Minibinder design against a Pseudonocardia ATPase domain

A tryptophan on a loop of the target stands at one end of this binding site, which also takes in neighbouring strands and part of a helix. The target is an ATP-binding region ATPase domain protein from Pseudonocardia, possibly just one domain of it. A model predicts every structure and binding outcome here, and none comes from an assay.

Target sequence: MLVTIHQPRPDELADVREQVREALRDMDIAPDGEVGAAVVIVADELAVNAVTHARTPFAVSVEPRRDEVGREVVRVAVSDGAWSVQGGPETVTDGRPRLGLPMVRGLSVRWGIETRDEGKTVWADVRR

Starting binder, 63 residues: MKRPPVRAIFDEKGYVTVYYKKKGKKKSKRVKLDGPIVAVIVPSDEDAVYLIDIKGNIIKITL

Computed backbone of the complex, before any changes:
């Protein structure tokens, strides 16, 4: 399981993507393969919420899991200090356009949000 | 920001299931969605979850 901490700035997004690629290599998942690319895109989409909407420090985690029927998934989670997630189509100041939560939905078998006293975690399960 | 945790899970069949606690009891509500969601808002001062879909419709789930 990877956990990395980031500041809420657009220039952190490239580091998020690279740290996720390293975690995938450690899991024997090619980062440029179909599964690996989907995980990186999902992580990027979830991190954009923290950078542009939550505007708090955030944590990114990547871990192998099994879904409720025993299939292998890769869970990507982003935790921040805000209670809401927004993720429609947008261009972030890093110049990369994003489709937001619809992209996460399209690339995952499930996704969700869990609130806490001091923030939230948004997660998505990408089928391995 | 002193309310019980809320979990919302979106599945590939187009449903959202919201898990919450009310008076110490675990509860859930399951709602069929008409399309993709672009925002999830969990107000700090209201027992509700608001969803905004890609068409701009607002769906309120009262907890």
């Amino acid at each position: 399981m990877l956990v990395t901490i980031h500041q809420p700035r657009p220039d952190e997004l490239a580091d998020v993507r690279e740290q996720v690629r390293e975690a995938l290599r450690d899991m024997d998942i090619a980062p440029d393969g179909e599964v690996g690319a989907a995980v990186v895109i999902v992580a990027d989409e979830l991190a954009v919420n923290a950078v542009t909407h939550a505007r708090t420090p955030f944590a990114v985690s990547v871990e192998p899991r099994r879904d409720e029927v025993g299939r292998e998934v890769v869970r990507v989670a982003v935790s921040d200090g805000a209670w809401s997630v927004q993720g429609g189509p947008e261009t972030v100041t890093d110049g990369r356009p994003r489709l937001g939560l619809p992209m996460v939905r399209g690339l995952s078998v499930r996704w969700g949000i869990e609130t806490r006293d001091e923030g939230k975690t948004v997660w998505a399960d990408v089928r391995r | 920001m002193k309310r019980p945790p809320v979990r919302a899970i979106f599945d590939e069949k187009g449903y959202v299931t919201v898990y919450y606690k009310k008076k110490g009891k675990k509860k859930s509500k399951r709602v069929k969605l008409d399309g993709p969601i672009v925002a999830v808002i969990v107000p700090s001062d209201e027992d509700a979850v608001y969803l905004i879909d890609i068409k701009g419709n607002i769906i309120k789930i009262t907890l």

That tryptophan is W83. The binder's first strand pairs with target W111, I113 and T115 through backbone hydrogen bonds, and its fourth strand pairs with target V85 and G87. Residues numbered above 63 always belong to the target. Each step mutates the parent, meaning the best design so far, and is compared with it.

R3P, A8M and E12R together may render the binder more potent than the starting design, by prediction. On the first strand, M8 keeps its backbone bond to target I113 and adds nonpolar side-chain contact. In the following loop, R12 trades the glutamate's backbone pairing with V109 for a hydrogen bond to the S108 backbone. P3 lies against W83, as the arginine did. The added contact at I113 may help, though no mutation is isolated. All three carry forward in the new parent.

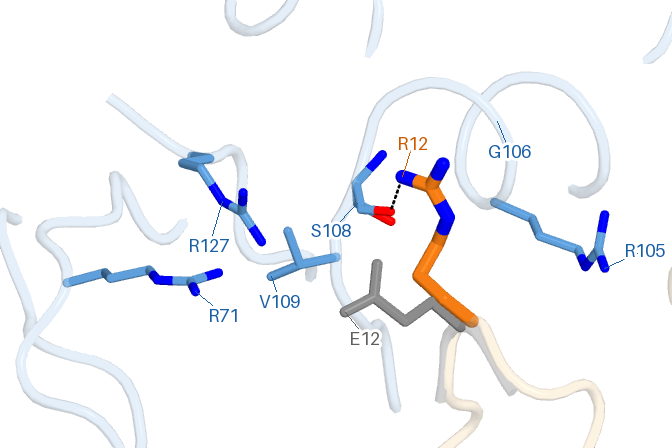
E12R near target S108 and V109, with the old side chain gray, the new one orange and target residues blue. Here and below, any dashes link polar atoms that lie close in one sampled model; some don't hold up in repeat predictions, and the text doesn't count them.

P4V, R7Q and R12K are expected to weaken binding. Position 4 still only grazes target T115, Q7 still meets E114, and K12 adds a bond to the G106 backbone. Binder K2 leaves W83, but little else explains the decline. The parent stays.

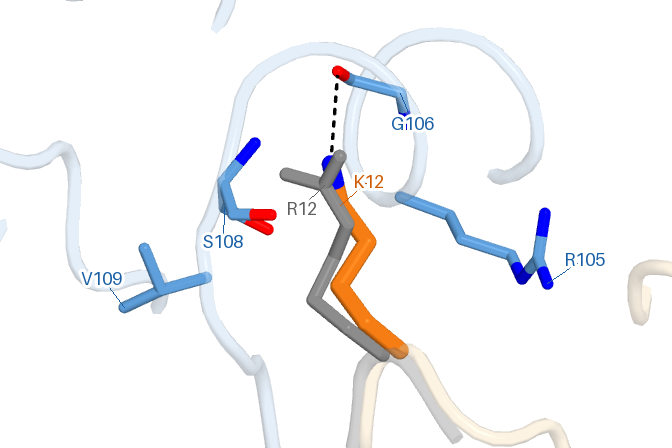
R12K with target R105, G106, S108 and V109.

Checked in silico, R12E, A39G and V40I look like a downgrade. E12 gives up the S108 bond for a salt bridge to target R71. On the fourth strand, I40 shifts its side-chain contact from I113 to W111, and G39 remains peripheral. Glycine may also loosen that strand. None is kept.

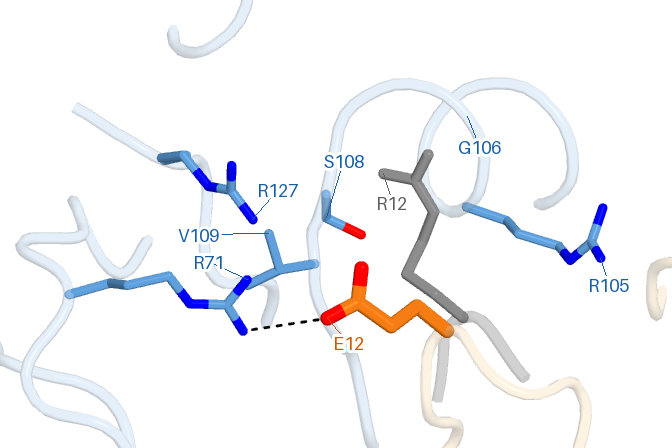
R12E with target R71, S108 and V109.

Consider P3V and I41Y, which are predicted to worsen binding sharply. V3 keeps W83 and reaches T115, while binder V6 loses its side-chain contact there. Y41, on the fourth strand, only skims target S84, as the isoleucine did. These shifts do not account for so large a loss, and the parent stands.

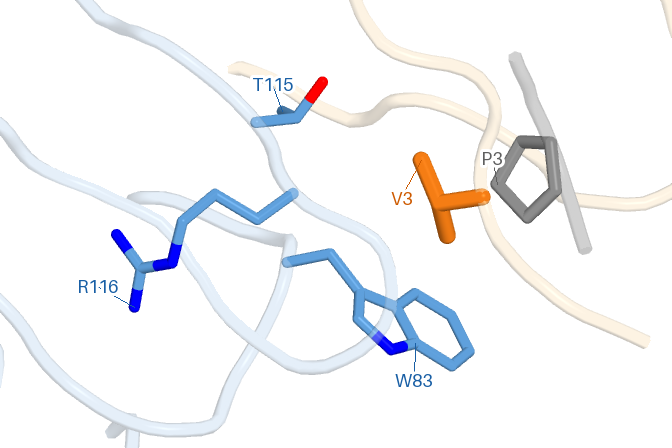
P3V with target W83, T115 and R116.

K2L, F10M and R12H may render the binder far less potent, and the model cannot place it reliably. In the parent, K2 lies against target W83 and D117, F10 against W111, and R12 bonds to S108. Losing the ring beside W111 could matter, but both loop contacts change too. The variant is dropped.

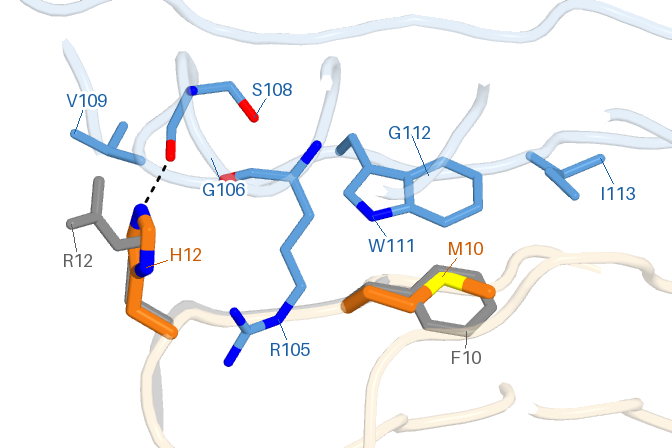
R12H and F10M with target S108, V109 and W111.

P4D, R7E and D11F are expected to weaken binding greatly, again with no trustworthy placement. Parent positions 4 and 11 hardly reach the target, whereas R7 lies against E114. A glutamate there, plus an aspartate at 4, could be repelled by this acidic stretch, although D11F may contribute as well. The parent is unchanged.

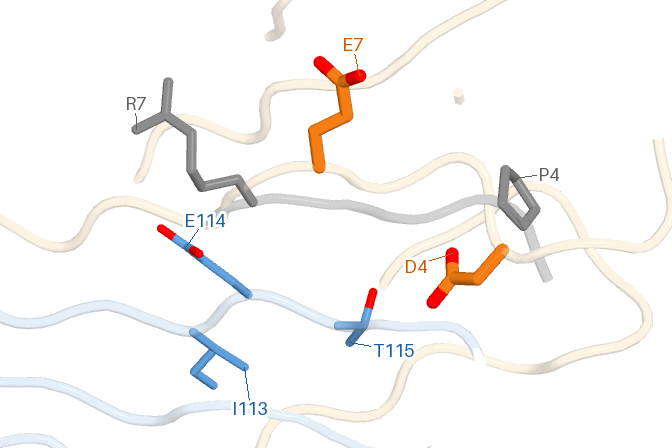
R7E and P4D, laid onto the parent's pose, with target I113, E114 and T115.

In silico, P5G and P36Y look like a wash. G5 is as marginal to target T115 as the proline was, and Y36, in the loop leading to the fourth strand, covers the same helix residues, P102 and R105. Binder R12 gains a bond to the R105 backbone and S44 meets W83, without net benefit. Neither mutation is adopted.

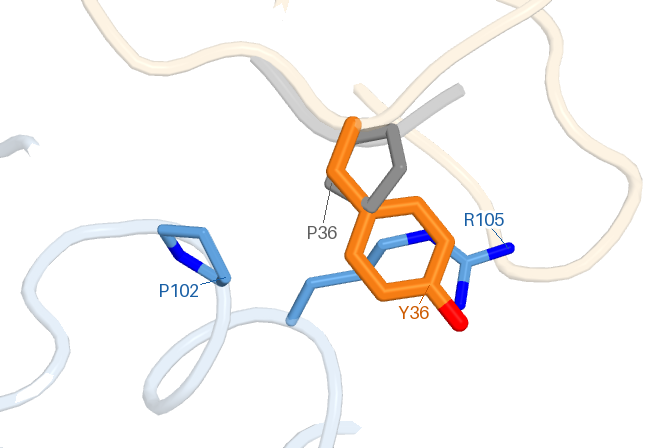
P36Y with target P102 and R105.

Consider K2L, R12K and A39L, which tend to worsen binding in the model. L2 keeps target D117 but loses W83, L39 reaches G87, and V6 loses side-chain contact with T115. K12 bonds to the backbone of R105, G106 and S108. As in the earlier lysine variant, extra hydrogen bonds here do not ensure a better design. The parent remains.

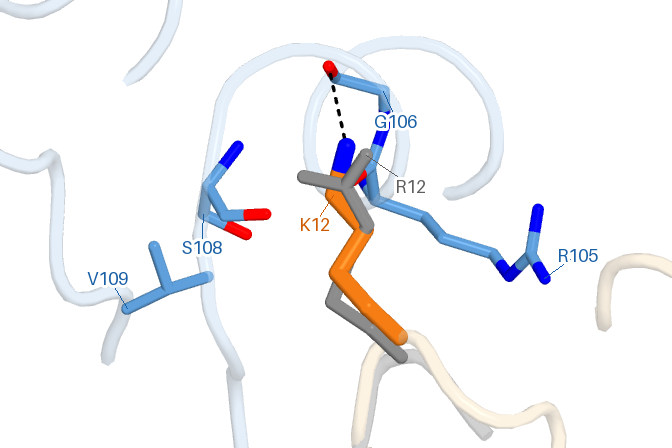
R12K beside target R105, G106, S108 and V109.

R7S, V40F and S44D may leave the binder about as potent as the parent, according to the model. S7 hydrogen-bonds to target E114, and loop residue D44 settles against W83. The bulky F40 spreads across Q86, L101, I113 and K120 but loses the backbone bond to V85. Binder K2 exchanges W83 for a salt bridge with E118. Gains and losses plausibly cancel, and nothing carries forward.

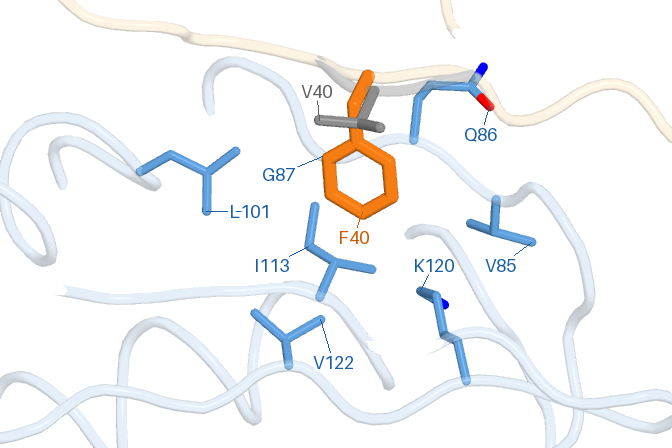
V40F with target V85, Q86, L101, I113 and K120.

D11F and A39Q are expected to weaken binding severely, leaving the binder's position uncertain. Both original residues sit on pairing strands yet scarcely touch the target, D11 near V109 and R110, A39 near V85 and L101. Both D11F variants lack a reliable placement, so the aspartate may support the binder's own shape, though it is never changed alone. The parent stays.

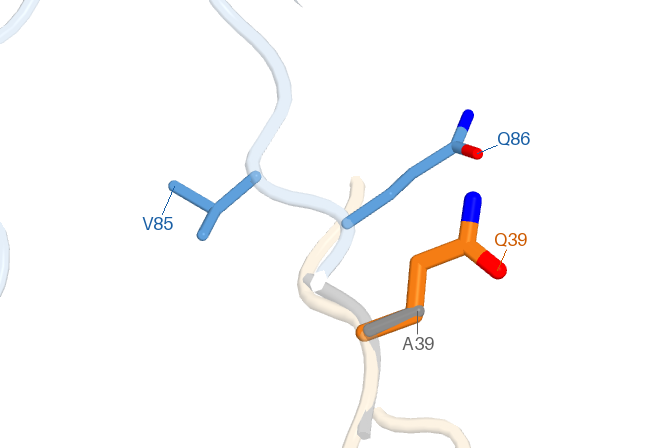
A39Q, laid onto the parent's pose, with target V85 and Q86.

Checked computationally, F10L and R12E look like a major downgrade. L10 keeps the backbone bond and side-chain contact with target W111, but offers no aromatic face. E12 bridges to R71 and pairs with V109 while losing S108. With the pairing intact, the loss may reflect poorer side-chain fit. Both are discarded.

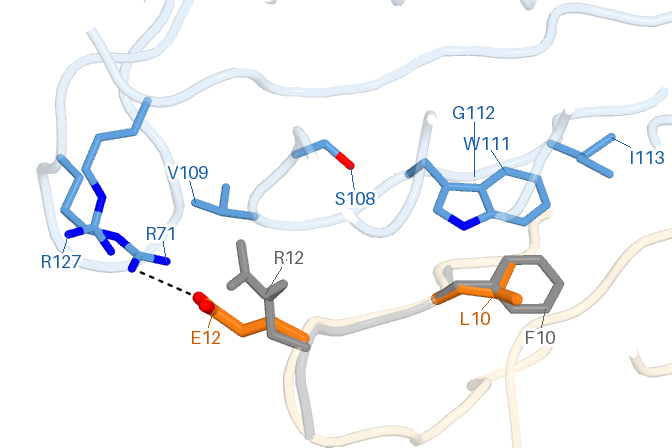
R12E and F10L with target R71, S108, V109 and W111.

Consider V6L and R7Y, which are predicted to leave binding roughly alone. L6 retains the backbone bonds to target T115 but loses side-chain contact, while Y7 reaches W123 as well as E114. With the earlier serine result, this suggests position 7 need not be positively charged. The parent is retained.

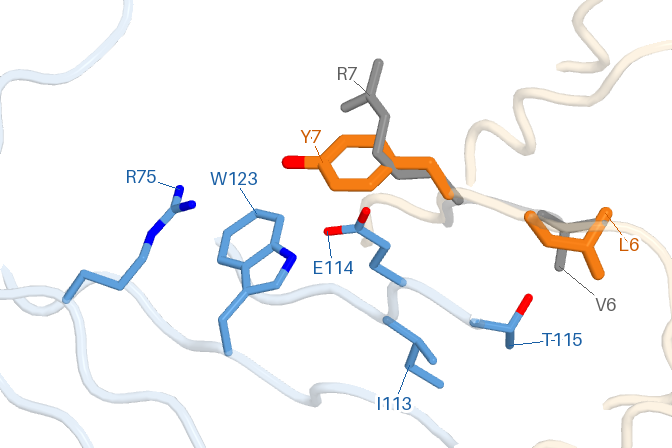
V6L and R7Y with target E114, T115 and W123.

K2I, I9L and I37A may render the binder much less potent, by prediction. I2 still meets target W83 and D117, L9 adds R110 to its W123 contact, and loop residue A37 stays at the fringe of L101 and P102. The contacts do not explain the drop. Leucine may suit the strand less than a beta-branched residue, or alanine may leave a gap within the binder. None is kept.

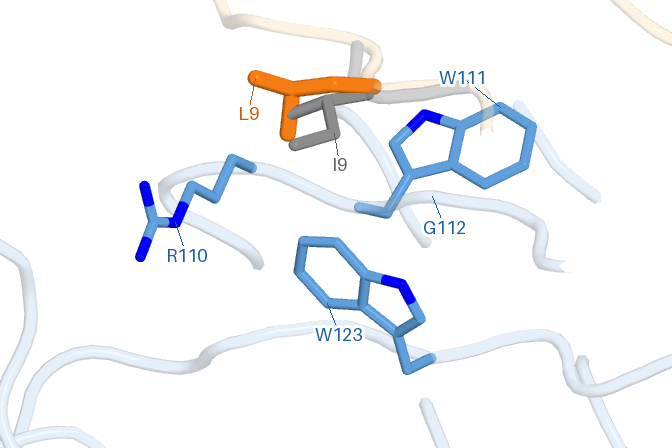
I9L with target R110, W111 and W123.

F10L and V40I are expected to weaken binding. L10 again holds on to target W111, and I40 touches V85, W111 and I113 with its backbone bond preserved. Each mutation also appears in an earlier unfavorable variant, which hints that W111 is better matched by the original phenylalanine and valine. The parent keeps both.

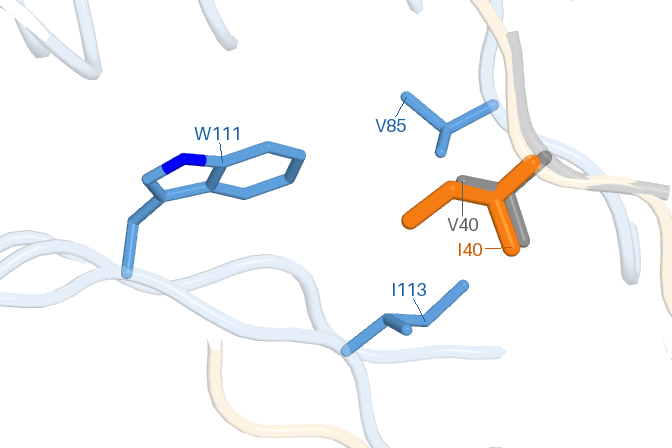
V40I with target V85, W111 and I113.

In silico, R12H and V38A look like a downgrade. The shorter H12 loses the S108 bond and only brushes target V109. On the fourth strand, A38 adds a backbone bond to G88 but gives up valine's side-chain contact with G88, P89 and P102. Backbone pairing apparently cannot make up for these losses, and the variant is set aside.

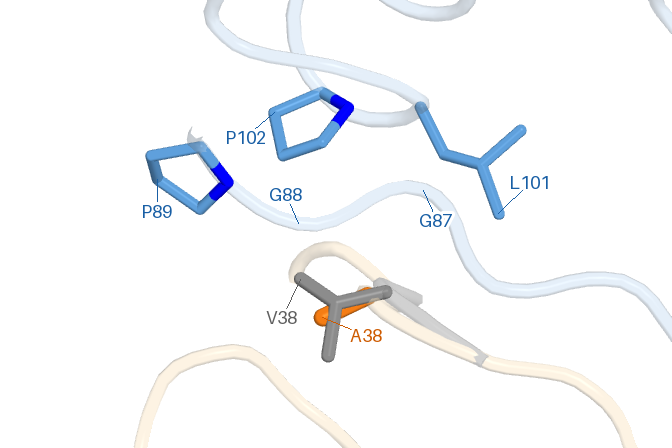
V38A with target G87, G88, P89 and P102.

Consider P5K and I9V, which are predicted to improve binding greatly. Where proline only grazed target T115, K5 forms a salt bridge with D117. V9 keeps the W123 contact with a smaller, still beta-branched side chain. Binder K2 leaves W83 and D117, and V6 loses side-chain contact with T115. The charge pair is an appealing explanation, but the two mutations are never separated. Both carry forward.

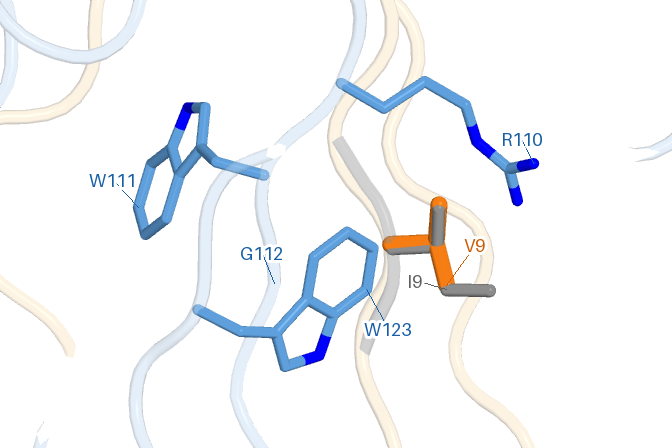
I9V with target R110, W111 and W123.

This design is the best overall. It carries R3P, P5K, A8M, I9V and E12R, has a confidently modelled interface, and is predicted to bind far better than the start.

Final binder: MKPPKVRMVFDRKGYVTVYYKKKGKKKSKRVKLDGPIVAVIVPSDEDAVYLIDIKGNIIKITL

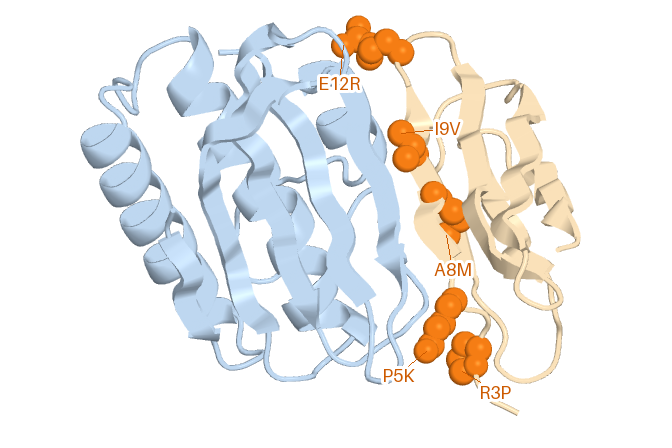
The final complex, target pale blue and binder pale orange, with side chains that differ from the start as orange spheres.

The predictions favor a binder that pairs backbones along both sides of the site, with positions 6, 8 and 10 against target T115, I113 and W111, and positions 38 and 40 against G87, G88 and V85. Nonpolar side chains complete the fit: methionine at 8 and valine at 40 on I113, valine at 9 on W123, phenylalanine at 10 on W111, valine at 38 on P102, and P3 and V42 on W83. At the ends, the favored design has lysine at 5 facing D117 and arginine at 12 reaching the S108 backbone. Position 36 tolerates proline or tyrosine, and position 7 accepts serine or tyrosine.

The predictions disfavor replacing F10, R12 or A39, shrinking V38, placing leucine at 9, isoleucine at 40 or phenylalanine at 11, and adding acidic residues opposite E114 and D117. All of these occur alongside other mutations, so each warning is an inference.